Redesigning a nanobody against a Lactobacillaceae minor capsid protein

The target was a minor capsid protein from Lactobacillaceae, possibly a single domain of it: MDLKERVRESINSLDLPVKCLLGYLDGKHSPELRLQMLPGSTVIDEDYAGNKTETYAMEVIMAGPDEGLINETLGKIAELLADHDYIVTSKDDSFDFSGVEVASFPHPILADAQGDVTYVFDFKVTVDTYKKG

The starting nanobody was: EVQLLESGGGEVQPGGSLRLSCAASGFTFSYYHMSWYRQAPGKQREWVSVIYTAGWTDYAESVKGRFTISRDNAKNTLYLQMSSLRAEDTAVYYCARYLYYPEDGQGFSWGQGTLVTVKP

Co-folded model of the target and the binder:
């Protein structure tokens, strides 16, 4: 399922100071911006044909020396995801997008690797997935 | 030093209730997503529930409606309220702290576990 890549691409359609990459922070660049899947993927509903409505928890994380730039960048991303017209489309027909709910505003966390400031925010993506055939 | 210490396990009859606690120290508790996992004898460790820093909760299908995860950030404590317990809930239950910078491919720090036994 290509959901994570489509969300990353939508983020990178914004005019941001750094490209959003998949995966964990590695500390090789500053600023550094990542999209990560969280545990807790959940089936909300399943029909008799095996089609499912599922949620996936995701996190955007940004680390760097400039807290103002981080808040501005994450604010733009949160605004994109919270737009009621926001949509992503699978390129391999693995899902139909249903919606996004932004769970938290960007907030600081303790950064173990760099000593820069690090902010995260979380959101859930709801999709419909289908059995082949 | 990060420490996660589970407690509250024990024996219970089917349909009974238990409340598990996990006392956390050595880190800023409110900054971390927290989870419960469990491992039954002879089985792989499986995810049970998660609570995010924003307060969202999610549950494995096998426990939805019966288990409630919660946290008290002022007390650095994670909870799992278990009700309507069944024999298949028998397992060692582990508190887990999400890692933003995983080490050696490990996405969580783990507690020692607390045993829950549901009598047949």
């Amino acid at each position: 399922m290509d959901l994570k890549e489509r969300v990353r691409e939508s983020i990178n359609s914004l005019d941001l100071p750094v490209k959003c990459l998949l995966g964990y922070l590695d500390g090789k660049h500053s600023p550094e911006l990542r999209l990560q899947m969280l545990p807790g993927s959940t089936v909300i509903d399943e029909d008799y044909a095996g089609n499912k409505t599922e949620t996936y928890a995701m996190e955007v994380i940004m680390a760097g020396p400039d807290e103002g730039l981080i808040n501005e960048t994450l604010g733009k991303i949160a605004e994109l995801l919270a737009d009621h017209d926001y949509i992503v489309t699978s390129k391999d027909d693995s899902f139909d997008f249903s919606g996004v709910e932004v769970a938290s505003f960007p907030h600081p966390i303790l950064a173990d690797a760099q000593g820069d400031v690090t902010y995260v925010f979380d959101f859930k993506v709801t999709v419909d997935t289908y059995k082949k055939g | 030093e990060v420490q996660l210490l589970e407690s509250g396990g024990g024996e219970v009859q089917p349909g009974g209730s238990l409340r598990l606690s996990c006392a956390a120290s050595g880190f800023t508790f409110s900054y971390y997503h927290m989870s419960w996992y469990r491992q039954a004898p002879g089985k792989q460790r499986e995810w049970v529930s998660v609570i995010y820093t924003a307060g969202w909760t999610d549950y494995a299908e096998s426990v939805k409606g019966r288990f409630t995860i919660s946290r008290d950030n002022a007390k650095n404590t994670l909870y799992l309220q278990m009700s309507s317990l069944r024999a298949e809930d028998t397992a060692v239950y582990y508190c887990a702290r999400y890692l933003y910078y995983p080490e050696d491919g490990q996405g969580f720090s783990w507690g020692q576990g607390t045993l829950v036994t549901v009598k047949p």

Every structure and outcome here came from a computer's predictions, and none was measured at the bench.

We began with T53->S in the binder's CDR2, numbering sequentially along each chain. T53 had formed a hydrogen bond with the target's H107. Predicted binding was essentially unchanged. Serine made the same bond, which suggests that the threonine's methyl group added little. The parent sequence, our best design so far, kept T53.

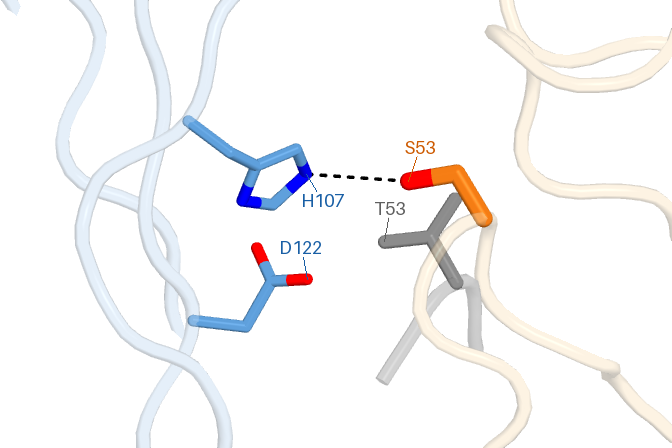
T53->S is shown near target H107 and D122, with the old side chain in gray, the new one in orange and target residues in blue. Throughout, dashed lines are the polar contacts of just the one model drawn; only those that persist from model to model count as bonds in the text.

Round two brought D58->N, also in CDR2, where the aspartate had a salt bridge with target K124. This design was predicted to bind more tightly and became the parent sequence. N58 hydrogen-bonded to the backbone of G40 in a target loop, while the salt bridge and the bond from binder T53 to H107 disappeared. A neutral amide can donate a hydrogen bond and sheds water more easily than a carboxylate, which may have suited this loop.

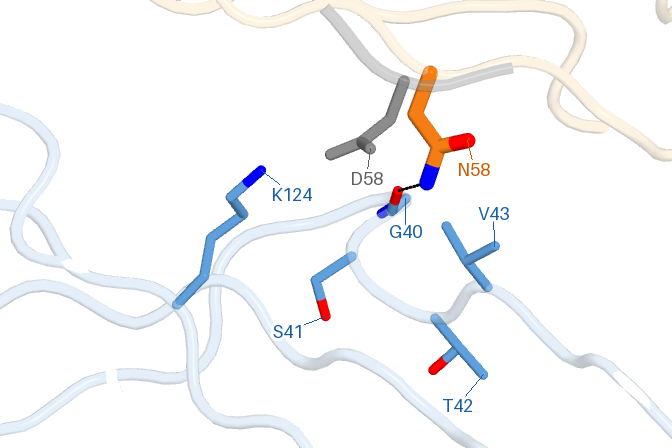
D58->N is shown with target G40, T42 and K124.

Next came A54->G, at a CDR2 alanine that rested against target A103. It made no real difference to predicted binding. Glycine only grazed A103, so the methyl contact was probably worth little. The alanine stayed.

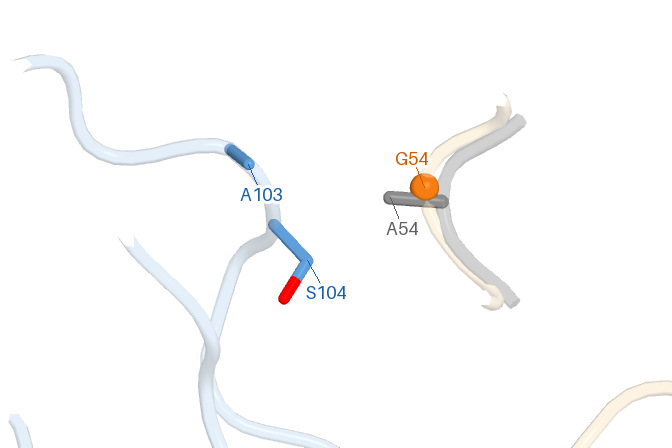
A54->G is shown beside target A103 and S104.

Round four paired N58->G with Y98->F in CDR3. N58 had bonded to the target's G40 backbone, and Y98 had lain against L38 and P39 in the same loop. The pair was predicted to bind more weakly and was dropped. G58 made no lasting contact, and F98 kept L38 but lost P39. A looser hold on this loop is a plausible cause, though either substitution could have been responsible.

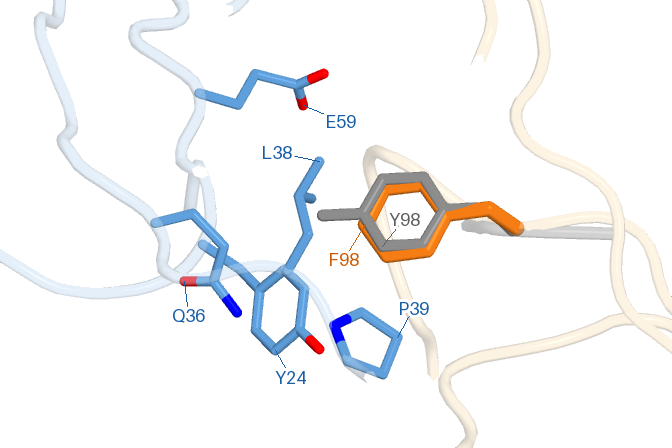
Y98->F is shown with target Y24, L38 and P39.

In round five, Y100->N replaced a CDR3 tyrosine that lay across target E59, I61, I109 and V120. The prediction was for weaker binding, so Y100 remained. Asparagine hydrogen-bonded to target Q36 and E59 and still touched I61, but no longer reached I109 or V120. Nearby, binder Y101 lost a bond to target T118, and binder P102 left target Y24. The new polar bonds apparently could not replace a ring covering hydrophobic strand residues.

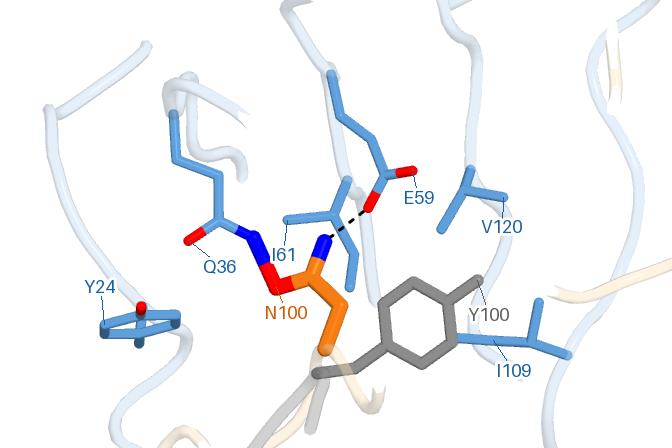
Y100->N is shown among target Q36, E59, I61, I109 and V120.

Round six combined N58->D with Y98->T, again changing the residues that met target G40, L38 and P39. This variant was expected to bind more weakly and was set aside. D58 touched G40 and recovered its salt bridge with target K124, but T98 found no stable partner, and binder Y100, Y101 and F108 each lost a contact. Aspartate had already compared poorly with asparagine in round two, so we cannot say how much the missing ring cost.

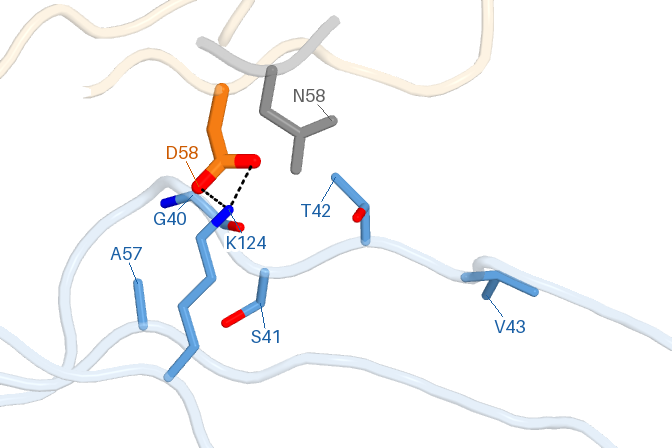
N58->D is shown with target G40, T42 and K124.

Round seven moved to CDR1 with H33->R. The histidine had touched target L38 and hydrogen-bonded to E59. Predicted binding became far weaker, and H33 was retained. The variant could not be placed reliably on the target, leaving no contacts to interpret. Although arginine could in principle pair with E59, it may have been too long for the space.

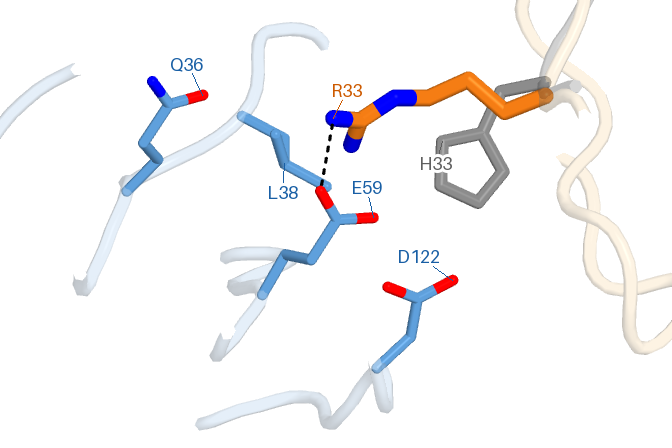
H33->R is shown with target Q36, L38, E59 and D122.

Then came L99->Y in CDR3, where leucine only brushed target Y24. The design was predicted to bind much more weakly and was discarded. No trustworthy arrangement of the complex emerged, and the leucine's faint contact does not explain so large an effect.

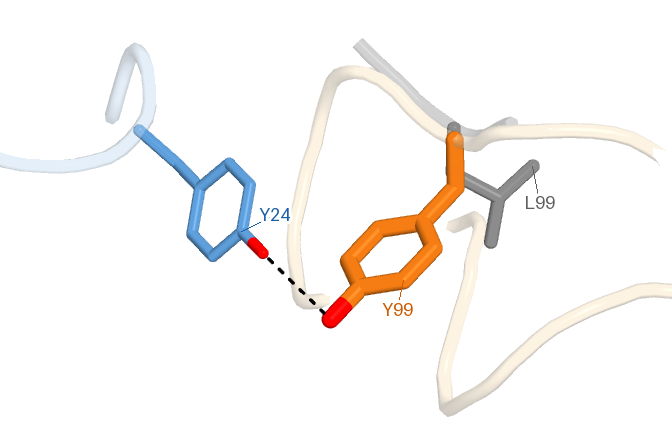
L99->Y is shown beside target Y24.

Round nine joined W56->A in CDR2 to Y101->L in CDR3. W56 had covered target E101, A103, F123 and K124, while Y101 had leaned on target L25 and bonded to T118. Far weaker binding was predicted, and neither substitution went forward. The binder's position was too uncertain to read. Losing aromatic surface in both loops may have been the cause, but the effects cannot be separated.

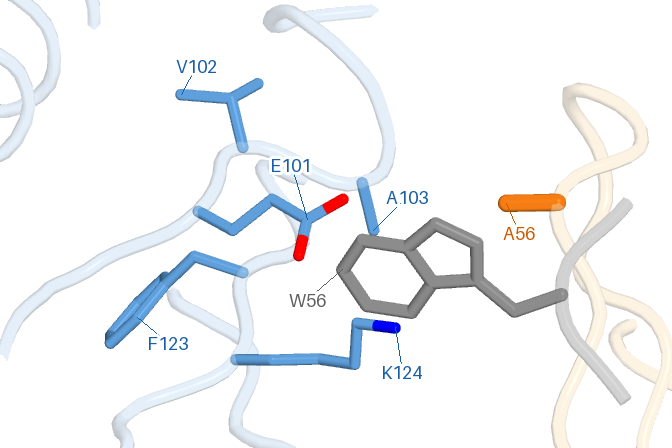
W56->A is shown with target E101, A103, F123 and K124.

In round ten, W56->R alone altered the tryptophan on that same patch. This too was predicted to bind far more weakly, and the parent sequence stood. With no dependable structure, we can only infer that arginine was a poor stand-in for a broad ring, particularly beside the target's positively charged K124.

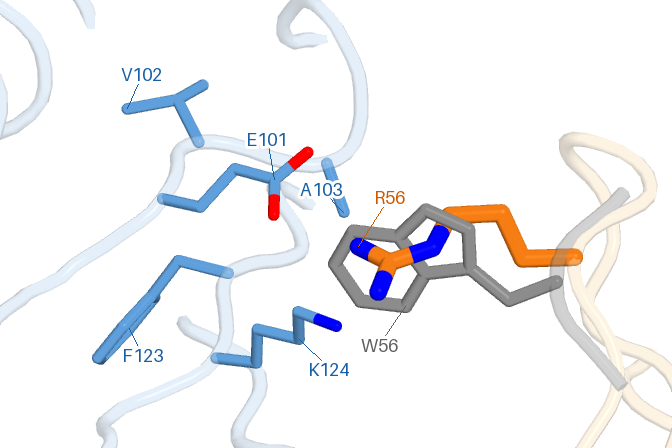
W56->R is shown with target E101, A103, F123 and K124.

Round eleven put the opposite charge against those target residues, with W56->E. Binding was predicted to weaken, though less severely, and tryptophan stayed. E56 lay against target K124 and formed a salt bridge with it, but gave up the rest of the patch. Binder Y101 and F108 also lost contacts with target T118 and P39, respectively. The charge pair probably repaid only part of the lost packing.

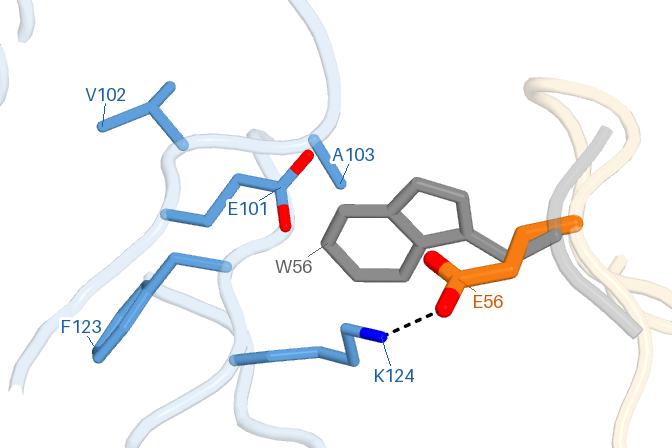
W56->E is shown with target E101, A103, F123 and K124.

Round twelve returned to CDR3 with G107->P, at a glycine that scarcely reached target Y24. Tighter binding was predicted, and proline joined N58 in the parent sequence. P107 settled against target Y24 and P39. Its ring offered nonpolar surface that glycine lacked, and it may also have stiffened CDR3 in a useful shape.

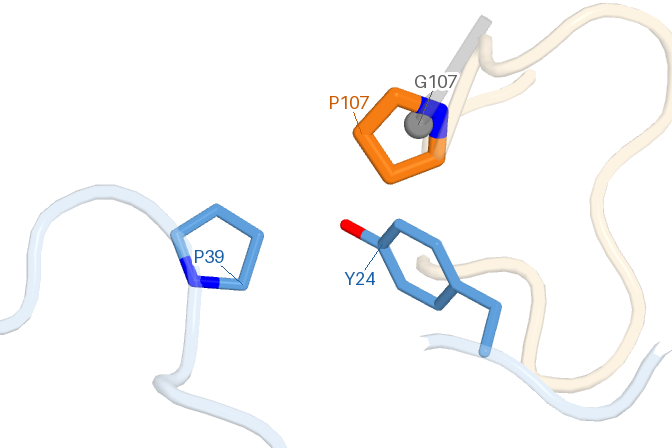
G107->P is shown with target Y24 and P39.

On this new background, round thirteen repeated H33->R. Here the histidine touched target L38 and hydrogen-bonded to both E59 and D122. Once again the variant was predicted to bind far more weakly and was rejected. It yielded no credible binding geometry, supporting the idea that this acidic spot needed histidine's compact shape more than a positive charge.

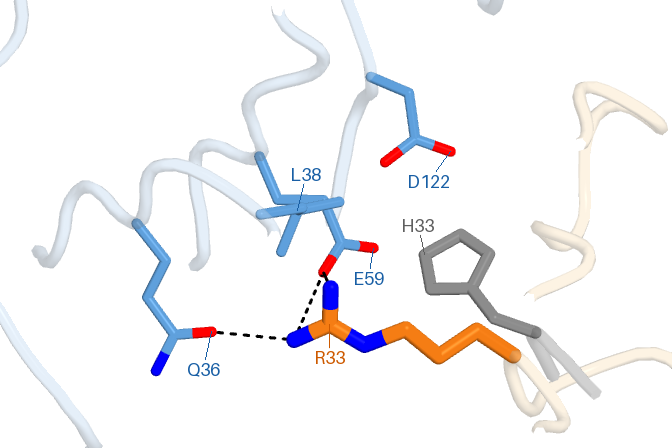
H33->R is shown near target L38, E59 and D122.

Round fourteen combined W56->Y with L99->D. W56 had been resting on target A57, A103, D122, F123 and K124, whereas L99 had no persistent contact. The design was predicted to bind more tightly, and both substitutions entered the parent sequence. Y56 kept A103 and hydrogen-bonded to K124, while D99 still had no regular partner. Binder Y31, V50 and Y52 gained contacts with target L110, P39 and A103, respectively, although Y52 left target A57 and binder Y100 left E59 and V120. A ring with a polar tip may have suited this patch, but aspartate could also have helped by influencing CDR3, and neither was tested alone.

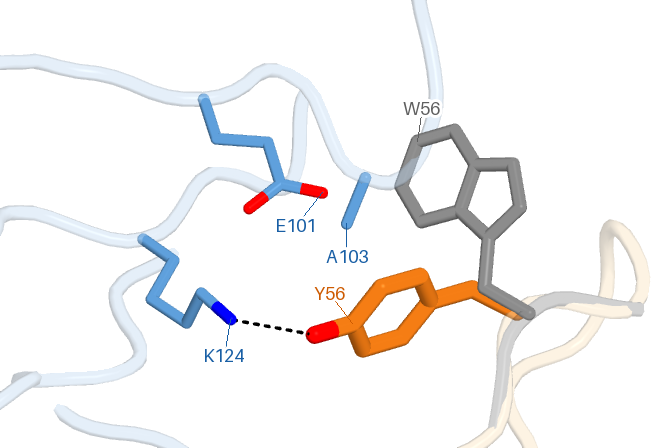
W56->Y is shown with target E101, A103 and K124, with the old binder laid onto the new pose.

Round fifteen revisited T53->S, with the threonine again bonded to target H107. Predicted binding stayed about level, so T53 remained. Serine preserved the bond, and binder Y98 gained one to the backbone of target M37. As before, either small hydroxyl side chain seemed to serve.

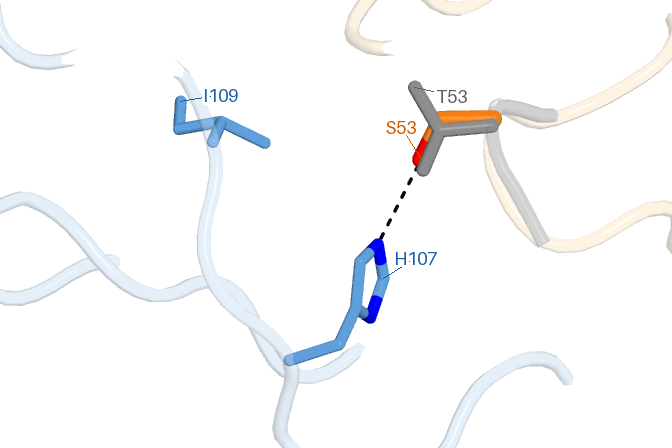
T53->S is shown with target H107 and I109.

The best design overall was therefore the one from round fourteen, carrying W56->Y, D58->N, L99->D and G107->P. It was predicted to bind far more tightly than the starting nanobody, with moderate confidence in the modelled interface.

Its sequence was: EVQLLESGGGEVQPGGSLRLSCAASGFTFSYYHMSWYRQAPGKQREWVSVIYTAGYTNYAESVKGRFTISRDNAKNTLYLQMSSLRAEDTAVYYCARYDYYPEDGQPFSWGQGTLVTVKP

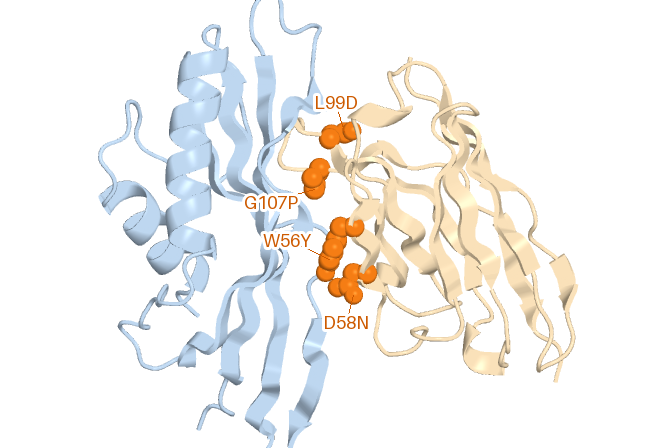
The whole final complex is shown with the target in pale blue, the binder in pale orange and the side chains that differ from the start as orange spheres.

So what did this target want from a binder? Around its loop residues Y24 and L38 to G40, the predictions favored close packing by rings and hydrogen bonds to the backbone. On the binder, that meant a neutral amide at 58 and proline at 107, alongside Y98, which was only ever changed in pairs, and the untested W47, Y52 and F108. Over the target's strands, they favored histidine at binder position 33 facing E59, tyrosine at 100 covering I61 and I109, and an aromatic residue at 56 beside A103 and K124, with the best result from tyrosine there together with aspartate at 99. Binder position 53 accepted threonine or serine, and 54 accepted alanine or glycine.

The predictions argued against arginine at 33, either charge at 56, tyrosine at 99 and a small polar residue at 100. Where an aromatic ring was traded away, a new salt bridge or new hydrogen bonds did not make up the predicted loss.